Biochemist: A phenylalanine in a loop marks this site on UPF0125 protein NCTC13315_00309, from Legionella, and the binder is an antibody Fv.

Target: MVNVEIVYVASDQTLTHLHCTLPNGATVNDALLQSGLYSRCPETQGLPVGIFSKRVEGTTTLKSGDRIEIYRPLSNDPKEKRRARAKKDS

Starting design: VH: EVQLVESGGGLVQPGGSLRLSCAASGFSIDDYRIHWVRQAPGKGLEWVASIVEDFDETYYADSVKGRFTISADTSKNTAYLQMNSLRAEDTAVYYCAREGRGRGKSDSLDYWGQGTLVTVSS VL: DIQMTQSPSSLSASVGDRVTITCRASQSIFGYLAWYQQKPGKAPKLLIYSTSTLQSGVPSRFSGSRSGTDFTLTISSLQPEDFATYYCQQGLLPPLTKGTFGQGTKVEIK

The two are predicted to dock like this:
């Protein structure tokens, strides 16, 4: 069995912290479904996910102790998002 | 080994702008979240900004939101803090720091630079 | 926003004393809290992460604990090199918006 965590910080700073125990070979998607995150926080469906600050795919196989992190997109302010991307262009 | 070196600090007038750099070595900033933390003379630590490069996400303290912009150039392994509309209360030593990676470690800043002083004064 | 309230703001203690520093979070941060030591003129140094896990190279006289939203840093037998300012920080939860620090506790050896 693998034991994993799921963490999500909503725009109002509310912390959601869930724990899952899954069979060996389970994926990020399996944990998201089993945790009930999507029912608790419907806005999380389709958001990017990571493990320890590194982006992963929903098909990524879990290891015991992994922390699945739900990321909110960059601000809806197009000026702020464009400024960040322009700094990367060289 | 793992090092962070800040540069770009100096004296600037209120309303002015300054760009700080955080040159990283011993790791790729593409793999780690980078933070800016400042400390006014004789005061405590204040978190300023962070960037998650993989998700193109940036976060700011309310005191700097709208005035400061954090960014990164992975080809130069360097993070930046663009500071605009500077105020006297922005006077501080500015540190860049790396968020740890792995179970437990990603909730802390495990490596820090020596800091660069920014003085905002008439 | 989550606020970190640290106490005391300063304390004086003798070498060999047990020193306790407290940090309270304004809402649950689970076990995601770090402690830092800063000596004059130096960058902060990570002491403890995840409430109670010592960073590599940190002496075992340092320990951390939690009760709900109350976190404690303990120095079991204060040494001369422990003269410093200590900060707690709300753990950096992705997607963290803010890694808020406590106000700091200055430990003076007397």
């Amino acid at each position: 069995m693998v034991n994993v965590e799921i963490v999500y910080v909503a725009s109002d700073q509310t912390l959601t912290h869930l724990h899952c125990t899954l069979p060996n070979g389970a994926t990020v998607n399996d944990a998201l479904l089993q945790s009930g995150l999507y029912s608790r926080c419907p806005e999380t469906q389709g958001l990017p996910v990571g493990i320890f600050s590194k982006r992963v795919e929903g098909t990524t196989t879990l290891k015991s102790g992994d922390r699945i992190e739900i990321y909110r997109p960059l601000s809806n302010d197009p000026k702020e998002k464009r400024r960040a991307r322009a700094k990367k262009d060289s | 080994e793992v090092q962070l070196v800040e540069s770009g600090g100096g004296l600037v007038q209120p309303g002015g702008s300054l760009r700080l750099s955080c040159a990283a070595s011993g790791f790729s900033i593409d793999d780690y979240r980078i933070h800016w933390v400042r400390q006014a003379p004789g005061k405590g630590l204040e978190w300023v900004a962070s960037i998650v490069e993989d998700f193109d996400e940036t976060y700011y303290a309310d005191s700097v939101k709208g005035r400061f912009t954090i960014s990164a150039d992975t080809s130069k392994n360097t993070a930046y803090l663009q500071m605009n509309s500077l105020r006297a209360e922005d006077t501080a030593v500015y540190y860049c720091a790396r968020e740890g990676r792995g179970r437990g470690k990603s909730d802390s800043l495990d490596y820090w630079g020596q800091g660069t002083l920014v003085t905002v004064s008439s | 926003d989550i606020q970190m309230t640290q106490s005391p703001s300063s304390l004086s203690a003798s070498v060999g004393d047990r020193v306790t520093i407290t940090c309270r979070a304004s809402q649950s941060i689970f076990g995601y809290l770090a402690w830092y030591q800063q000596k004059p003129g130096k960058a902060p140094k990570l002491l403890i992460y995840s409430t109670s896990t010592l960073q590599s190279g940190v002496p075992s006289r340092f320990s951390g604990s939690r009760s709900g939203t109350d976190f404690t840093l303990t120095i079991s037998s204060l040494q001369p090199e422990d003269f410093a300012t200590y900060y707690c920080q709300q753990g950096l939860l992705p997607p963290l918006t803010k890694g808020t620090f406590g106000q700091g506790t200055k430990v003076e050896i007397k």

How should I read the results?

Structural biologist: All structures and binding effects here are computed predictions, not measurements. HC and LC mark the antibody's heavy and light chains, each numbered sequentially; unprefixed residues, like that Phe52, are the target's. Each variant is built on and compared with the incumbent, the best design so far.

Biochemist: What does HC Arg101→Leu/LC Tyr32→Arg do?

Structural biologist: HC Arg101, in CDR-H3, rests against Lys54. LC Tyr32, in CDR-L1, hydrogen-bonds to Glu5 and His17 and touches Val7 and Arg67. Computed binding goes down, with no reliable pose. Losing that well-connected ring may hurt, though either mutation could be responsible.

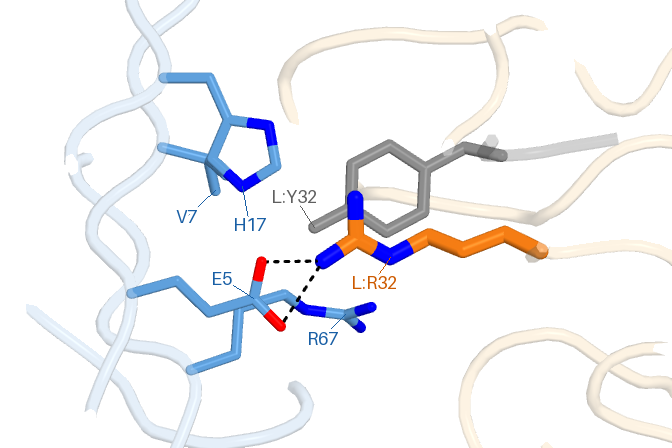
LC Tyr32→Arg near Glu5, Val7, His17 and Arg67, with the old side chain gray, the new one orange and target residues blue. Each close-up shows one of several predicted models, with close polar atoms joined by dashes; only those that persist from model to model count as bonds in the text.

Biochemist: And HC Arg101→Gln/LC Leu93→Val?

Structural biologist: The arginine is the one beside Lys54; LC Leu93, in CDR-L3, has no lasting contact. Computed binding goes down here too. The placement is uncertain, but two losses involving HC Arg101 hint that its long, charged side chain is useful.

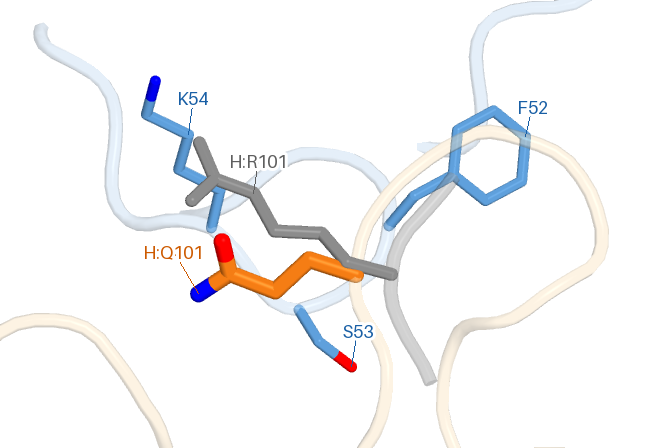
HC Arg101→Gln beside Phe52, Ser53 and Lys54.

Biochemist: What about HC Asp56→Ser/LC unchanged, with HC Ser106→Pro?

Structural biologist: HC Asp56, in CDR-H2, makes no steady contact, while HC Ser106 touches Phe52 and hydrogen-bonds to Arg67. Down goes computed binding, leaving no dependable pose. Proline lacks the hydroxyl and restricts the backbone, which might disturb CDR-H3.

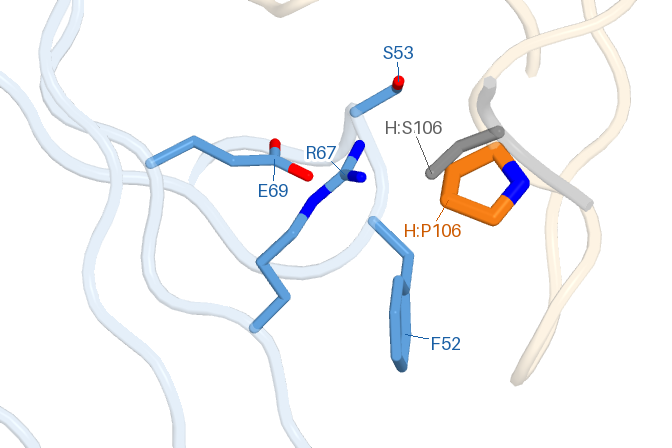
HC Ser106→Pro with Phe52, Ser53, Arg67 and Glu69.

Biochemist: How does HC Gly104→Leu/LC Pro94→Glu fare?

Structural biologist: The glycine grazes Phe52, and the proline has no regular partner. Computed binding goes down, and the complex is poorly defined. Both residues have unusual backbone preferences, so loop shape may suffer.

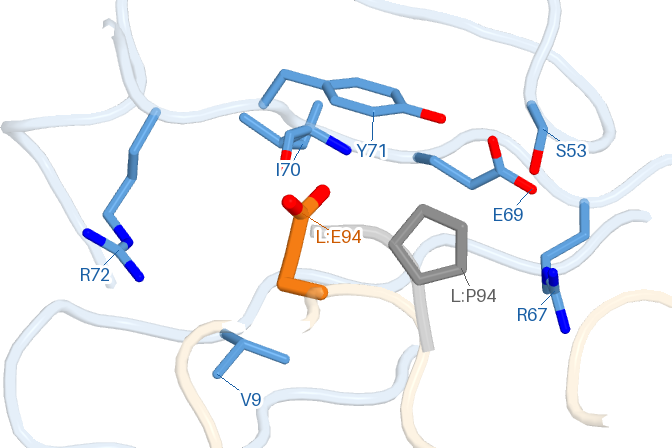
LC Pro94→Glu, overlaid on the earlier pose, near Val9, Arg67, Glu69 and Tyr71.

Biochemist: Take HC Val52→Leu/HC Tyr59→Thr.

Structural biologist: Neither CDR-H2 residue touches the target consistently. Computed binding goes up, making this the incumbent. HC Leu52 reaches Ser53 and Tyr71, plausibly thanks to its extra length, while HC Thr59 stays clear. The pose shifts: HC Asp54 trades its salt bridge from Lys54 to Arg55, HC Thr58 meets Leu74, and LC Tyr32 leaves His17.

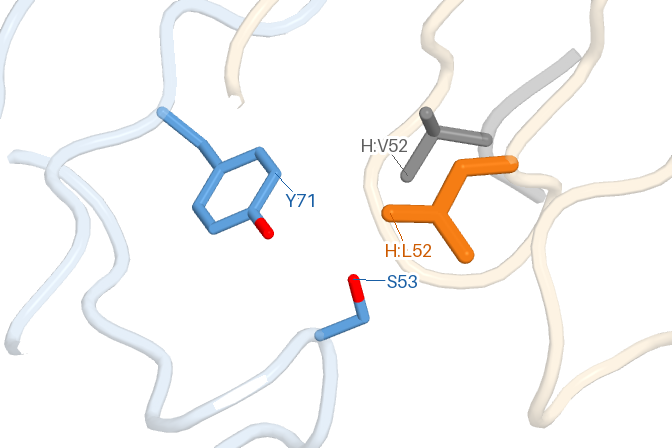
HC Val52→Leu by Ser53 and Tyr71, with the old binder overlaid on the new pose.

Biochemist: What happens with HC Arg103→Thr/LC Phe30→Tyr?

Structural biologist: The arginine lies against Phe52 and Gly65, the phenylalanine against Leu15 and His17. Computed binding goes down, without a trustworthy pose. Threonine is probably too short to cover Phe52 as arginine does, though the added hydroxyl on LC could also matter.

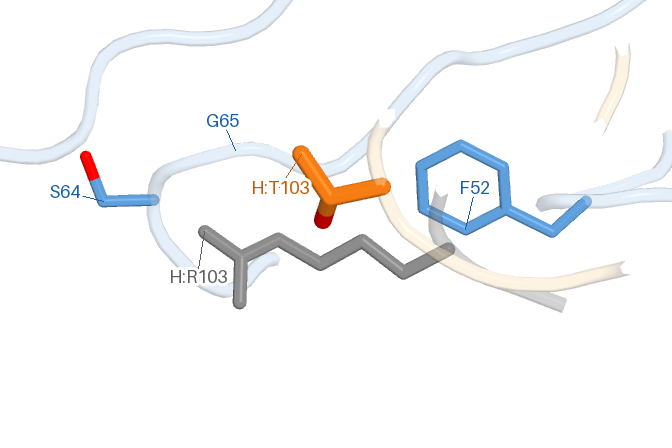
HC Arg103→Thr near Phe52, Ser64 and Gly65.

Biochemist: And HC Asp56→Thr/LC Tyr32→Leu?

Structural biologist: HC Asp56 now touches Pro73 and forms a backbone-to-backbone hydrogen bond with Leu74; LC Tyr32 bonds to Glu5. Computed binding goes down sharply, and no convincing pose emerges. Leucine cannot supply the tyrosine's bond, and branched threonine may strain the CDR-H2 backbone.

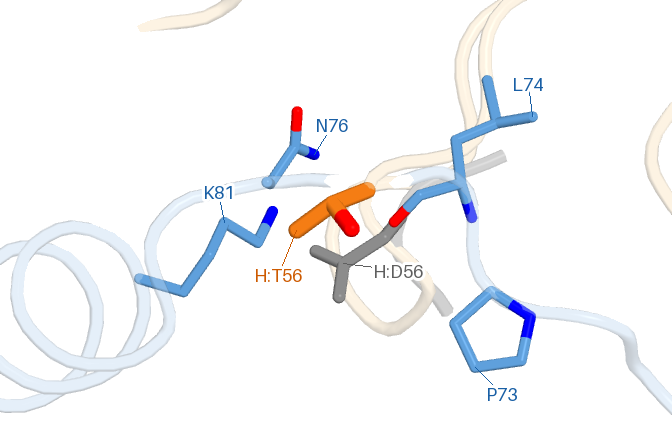
HC Asp56→Thr, overlaid on the earlier pose, near Pro73, Leu74, Asn76 and Lys81.

Biochemist: Consider HC Arg103→Gly/LC Leu96→Glu.

Structural biologist: HC Arg103 still covers Phe52 and Gly65, and LC Leu96 brushes Arg72. Computed binding goes down a long way, with the placement unresolved. Glycine removes the side chain altogether, again suggesting that Phe52 needs cover, although the glutamate may share the blame.

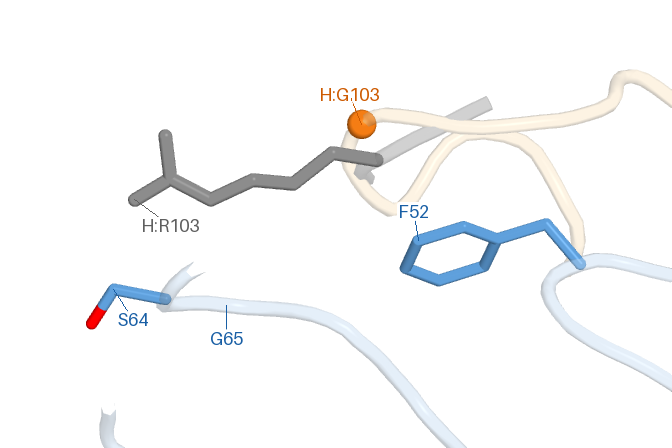
HC Arg103→Gly, overlaid on the earlier pose, near Phe52, Ser64 and Gly65.

Biochemist: What comes of LC Phe30→Thr/LC Pro94→Asp?

Structural biologist: LC Phe30 contacts Leu15 and His17; LC Pro94 now meets Arg67 and Glu69. Computed binding goes down. The threonine keeps only Leu15, and the aspartate sits against nonpolar Val9, probably a poor home for a charge. The pose moves, costing the salt bridge from HC Asp54 to Arg55.

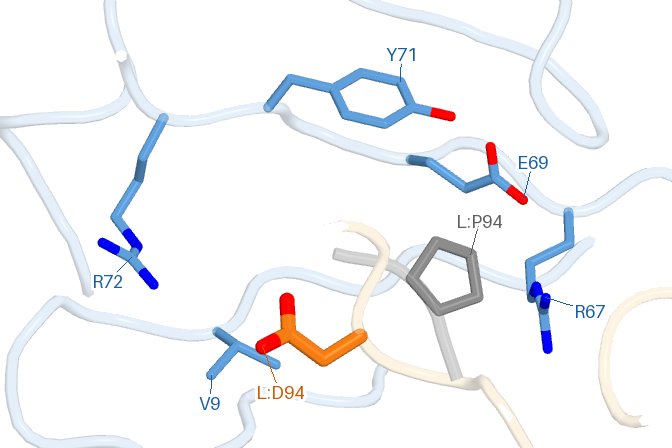
LC Pro94→Asp among Val9, Arg67, Glu69, Tyr71 and Arg72.

Biochemist: How about HC Gly100→Ala/LC Phe30→Glu?

Structural biologist: The glycine has no stable contact; the phenylalanine is still on Leu15 and His17. Computed binding goes up, and both mutations enter the incumbent. LC Glu30 hydrogen-bonds to His17 and His19, which may outweigh the nearby like charge of Glu5. HC Ala100 stays off the target but could stiffen its loop. HC Arg101 lets go of Lys54, and HC Ser106 loses its bond to Arg67.

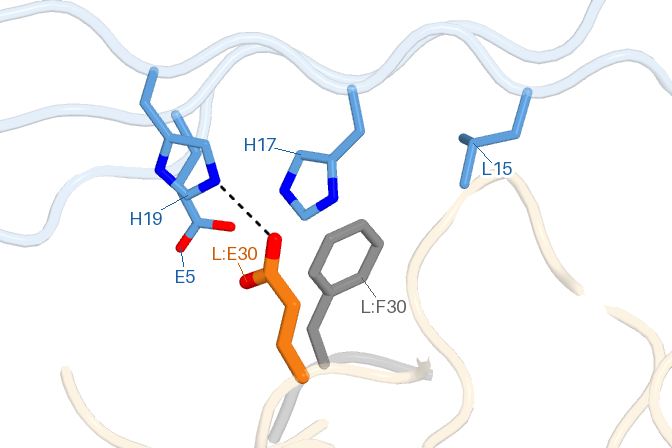
LC Phe30→Glu with Glu5, Leu15, His17 and His19.

Biochemist: And HC Glu57→Asn/HC Thr59→Tyr?

Structural biologist: HC Glu57 leans on Tyr71, and HC Thr59 has no steady partner. With this pair computed binding goes up, so it becomes the incumbent. The asparagine keeps Tyr71 and adds a hydrogen bond to the Arg72 backbone, while the restored tyrosine reaches Val9. Amide and ring may both contribute.

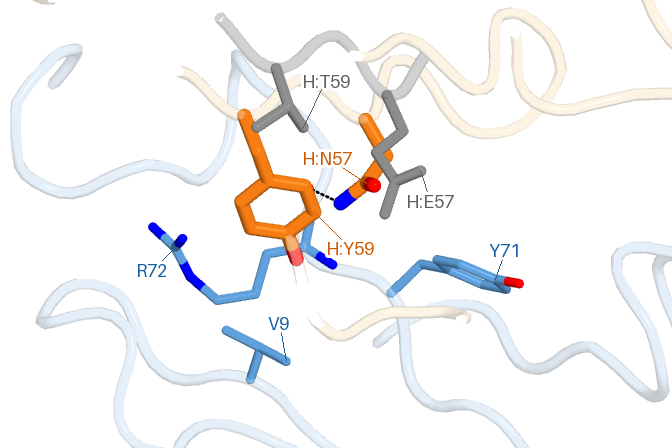
HC Glu57→Asn/HC Thr59→Tyr against Val9, Tyr71 and Arg72.

Biochemist: What of HC Asp31→Ser/HC Arg101→Tyr?

Structural biologist: HC Asp31, in CDR-H1, skims Ser53, and HC Arg101 lightly touches Phe52 and Ser53. Computed binding goes down steeply. Yet the serine hydrogen-bonds to Lys54, and the tyrosine nestles against Phe52 and Lys54. These contacts don't explain the drop, though every variant replacing HC Arg101 has lost ground.

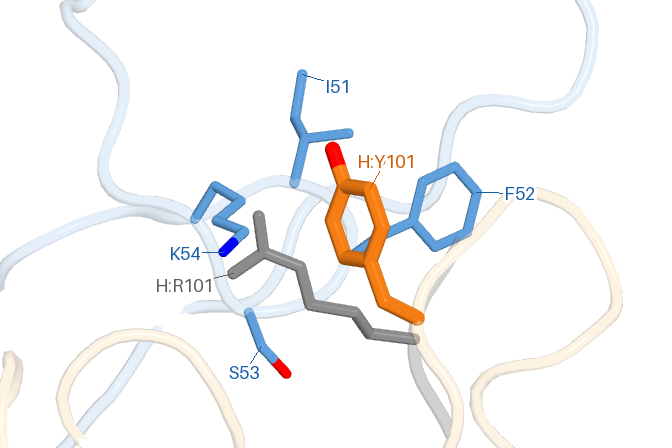
HC Arg101→Tyr beside Ile51, Phe52, Ser53 and Lys54.

Biochemist: Where does HC Ser28→Thr/LC Glu30→Phe lead?

Structural biologist: HC Ser28 makes no lasting contact; LC Glu30 bonds to His19, close to Glu5. Computed binding goes down. The threonine also stays clear, and the returning phenylalanine touches His17 but cannot bond to His19. That suggests the glutamate contributes to the earlier gain.

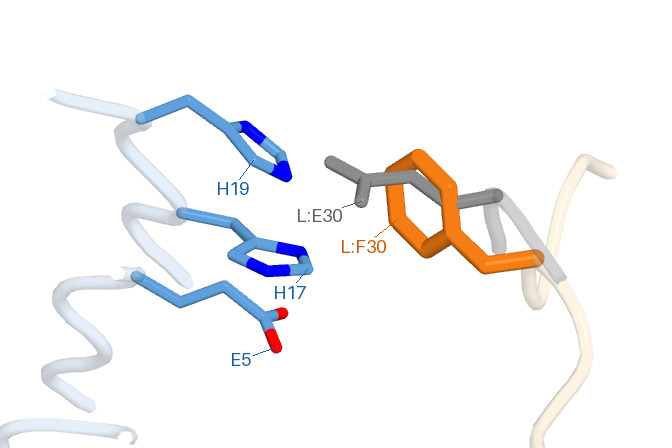
LC Glu30→Phe near Glu5, His17 and His19.

Biochemist: And HC Asp107→Thr/LC Leu93→Val?

Structural biologist: The aspartate forms a salt bridge with Arg67, which the leucine only grazes. Computed binding holds about level, and the incumbent stays. The bridge disappears, while LC Val93 settles against Val7 and Leu15. Nonpolar contact may offset the loss, or the bridge may be worth little.

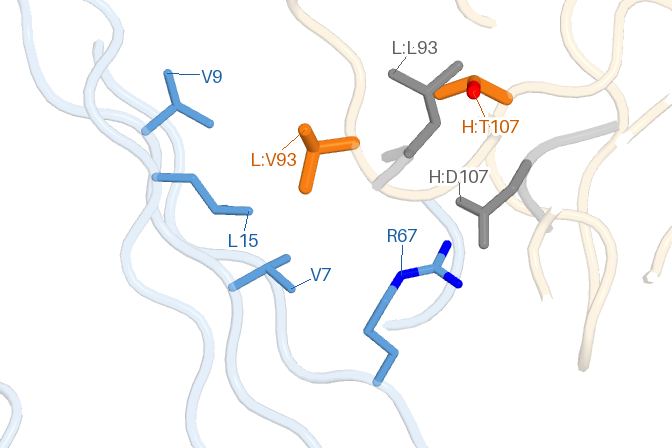
LC Leu93→Val/HC Asp107→Thr with Val7, Val9, Leu15 and Arg67.

Biochemist: What does HC Arg33→Lys/LC Tyr32→Asp give?

Structural biologist: HC Arg33 just reaches Tyr71, and LC Tyr32 bonds to Glu5. Computed binding goes down heavily. The lysine pairs with Glu69, but the aspartate merely brushes Arg67, and the bond to Glu5 is gone. The pose shifts, bringing HC Glu53 near the like-charged Glu69 and loosening CDR-H2 from Pro48, Ser53 and Arg55. One new salt bridge apparently cannot repay that.

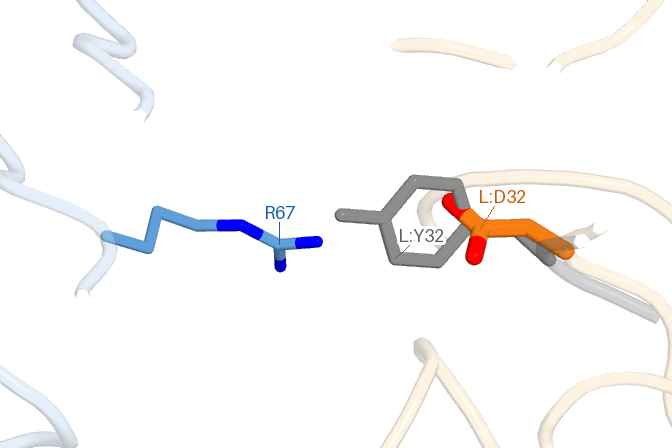
LC Tyr32→Asp near Arg67, with the old binder overlaid on the new pose.

Biochemist: How does LC Pro94→Phe/LC Pro95→Thr turn out?

Structural biologist: In the incumbent, neither proline holds a steady contact. Computed binding goes up, and this variant takes over. The new residues have no steady contact either, so the interface offers no explanation; a changed CDR-L3 conformation is one possibility.

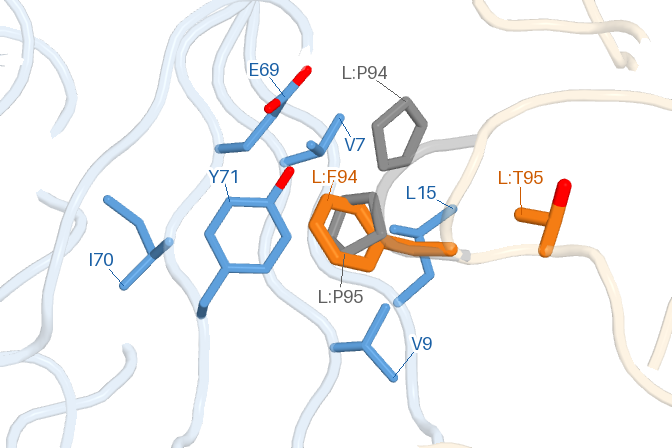
LC Pro94→Phe/LC Pro95→Thr near Val7, Val9, Leu15 and Tyr71, with the old binder overlaid on the new pose.

Biochemist: And HC Thr58→Ile/LC Thr97→Lys?

Structural biologist: HC Thr58 has no consistent partner here, and LC Thr97 skims Gln13. Computed binding is essentially unchanged, so neither mutation is kept. The isoleucine meets Leu74 and the lysine lies along Gln13, contacts perhaps too peripheral to matter.

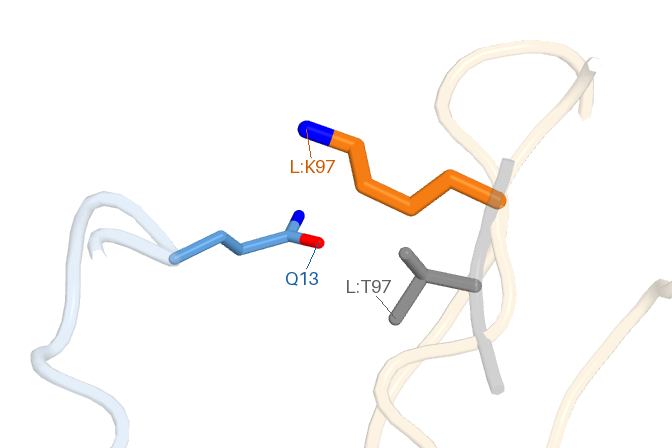
LC Thr97→Lys beside Gln13.

Biochemist: Which design is best overall?

Structural biologist: The one carrying HC Val52→Leu/HC Glu57→Asn/HC Gly100→Ala/LC Phe30→Glu/LC Pro94→Phe/LC Pro95→Thr. Its computed binding is far above the starting design's, and its interface is confidently predicted.

Final design: VH: EVQLVESGGGLVQPGGSLRLSCAASGFSIDDYRIHWVRQAPGKGLEWVASILEDFDNTYYADSVKGRFTISADTSKNTAYLQMNSLRAEDTAVYYCAREARGRGKSDSLDYWGQGTLVTVSS VL: DIQMTQSPSSLSASVGDRVTITCRASQSIEGYLAWYQQKPGKAPKLLIYSTSTLQSGVPSRFSGSRSGTDFTLTISSLQPEDFATYYCQQGLLFTLTKGTFGQGTKVEIK

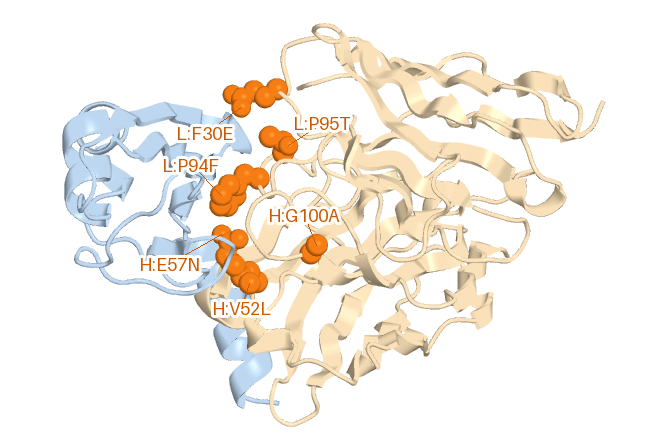
The whole final complex, target pale blue and binder pale orange, with side chains that differ from the start as orange spheres.

Biochemist: So what does this target want from a binder?

Structural biologist: The predictions favor a CDR-H2 that fits around Tyr71 with nonpolar HC Leu52 and aromatic HC Phe55, while HC Tyr59 covers Val9. Its polar anchors are HC Asp54 pairing with Arg55, and HC Asp56 and HC Asn57 bonding to the backbone of Leu74 and Arg72. Phe52 seems to want long side chains, the arginines HC Arg101 and HC Arg103. Along the strands, the favored partners are hydrogen-bonding ones, LC Tyr32 for Glu5 and LC Glu30 for His19, with LC Leu92 against Leu15 and His17. The salt bridge from HC Asp107 to Arg67 looks negotiable.

Since the mutations come in pairs, individual credit remains an inference. Still, the predictions argue against replacing those two arginines, LC Tyr32 or HC Asp56, against an acid at LC position 94, and against assuming that an added contact means a better design.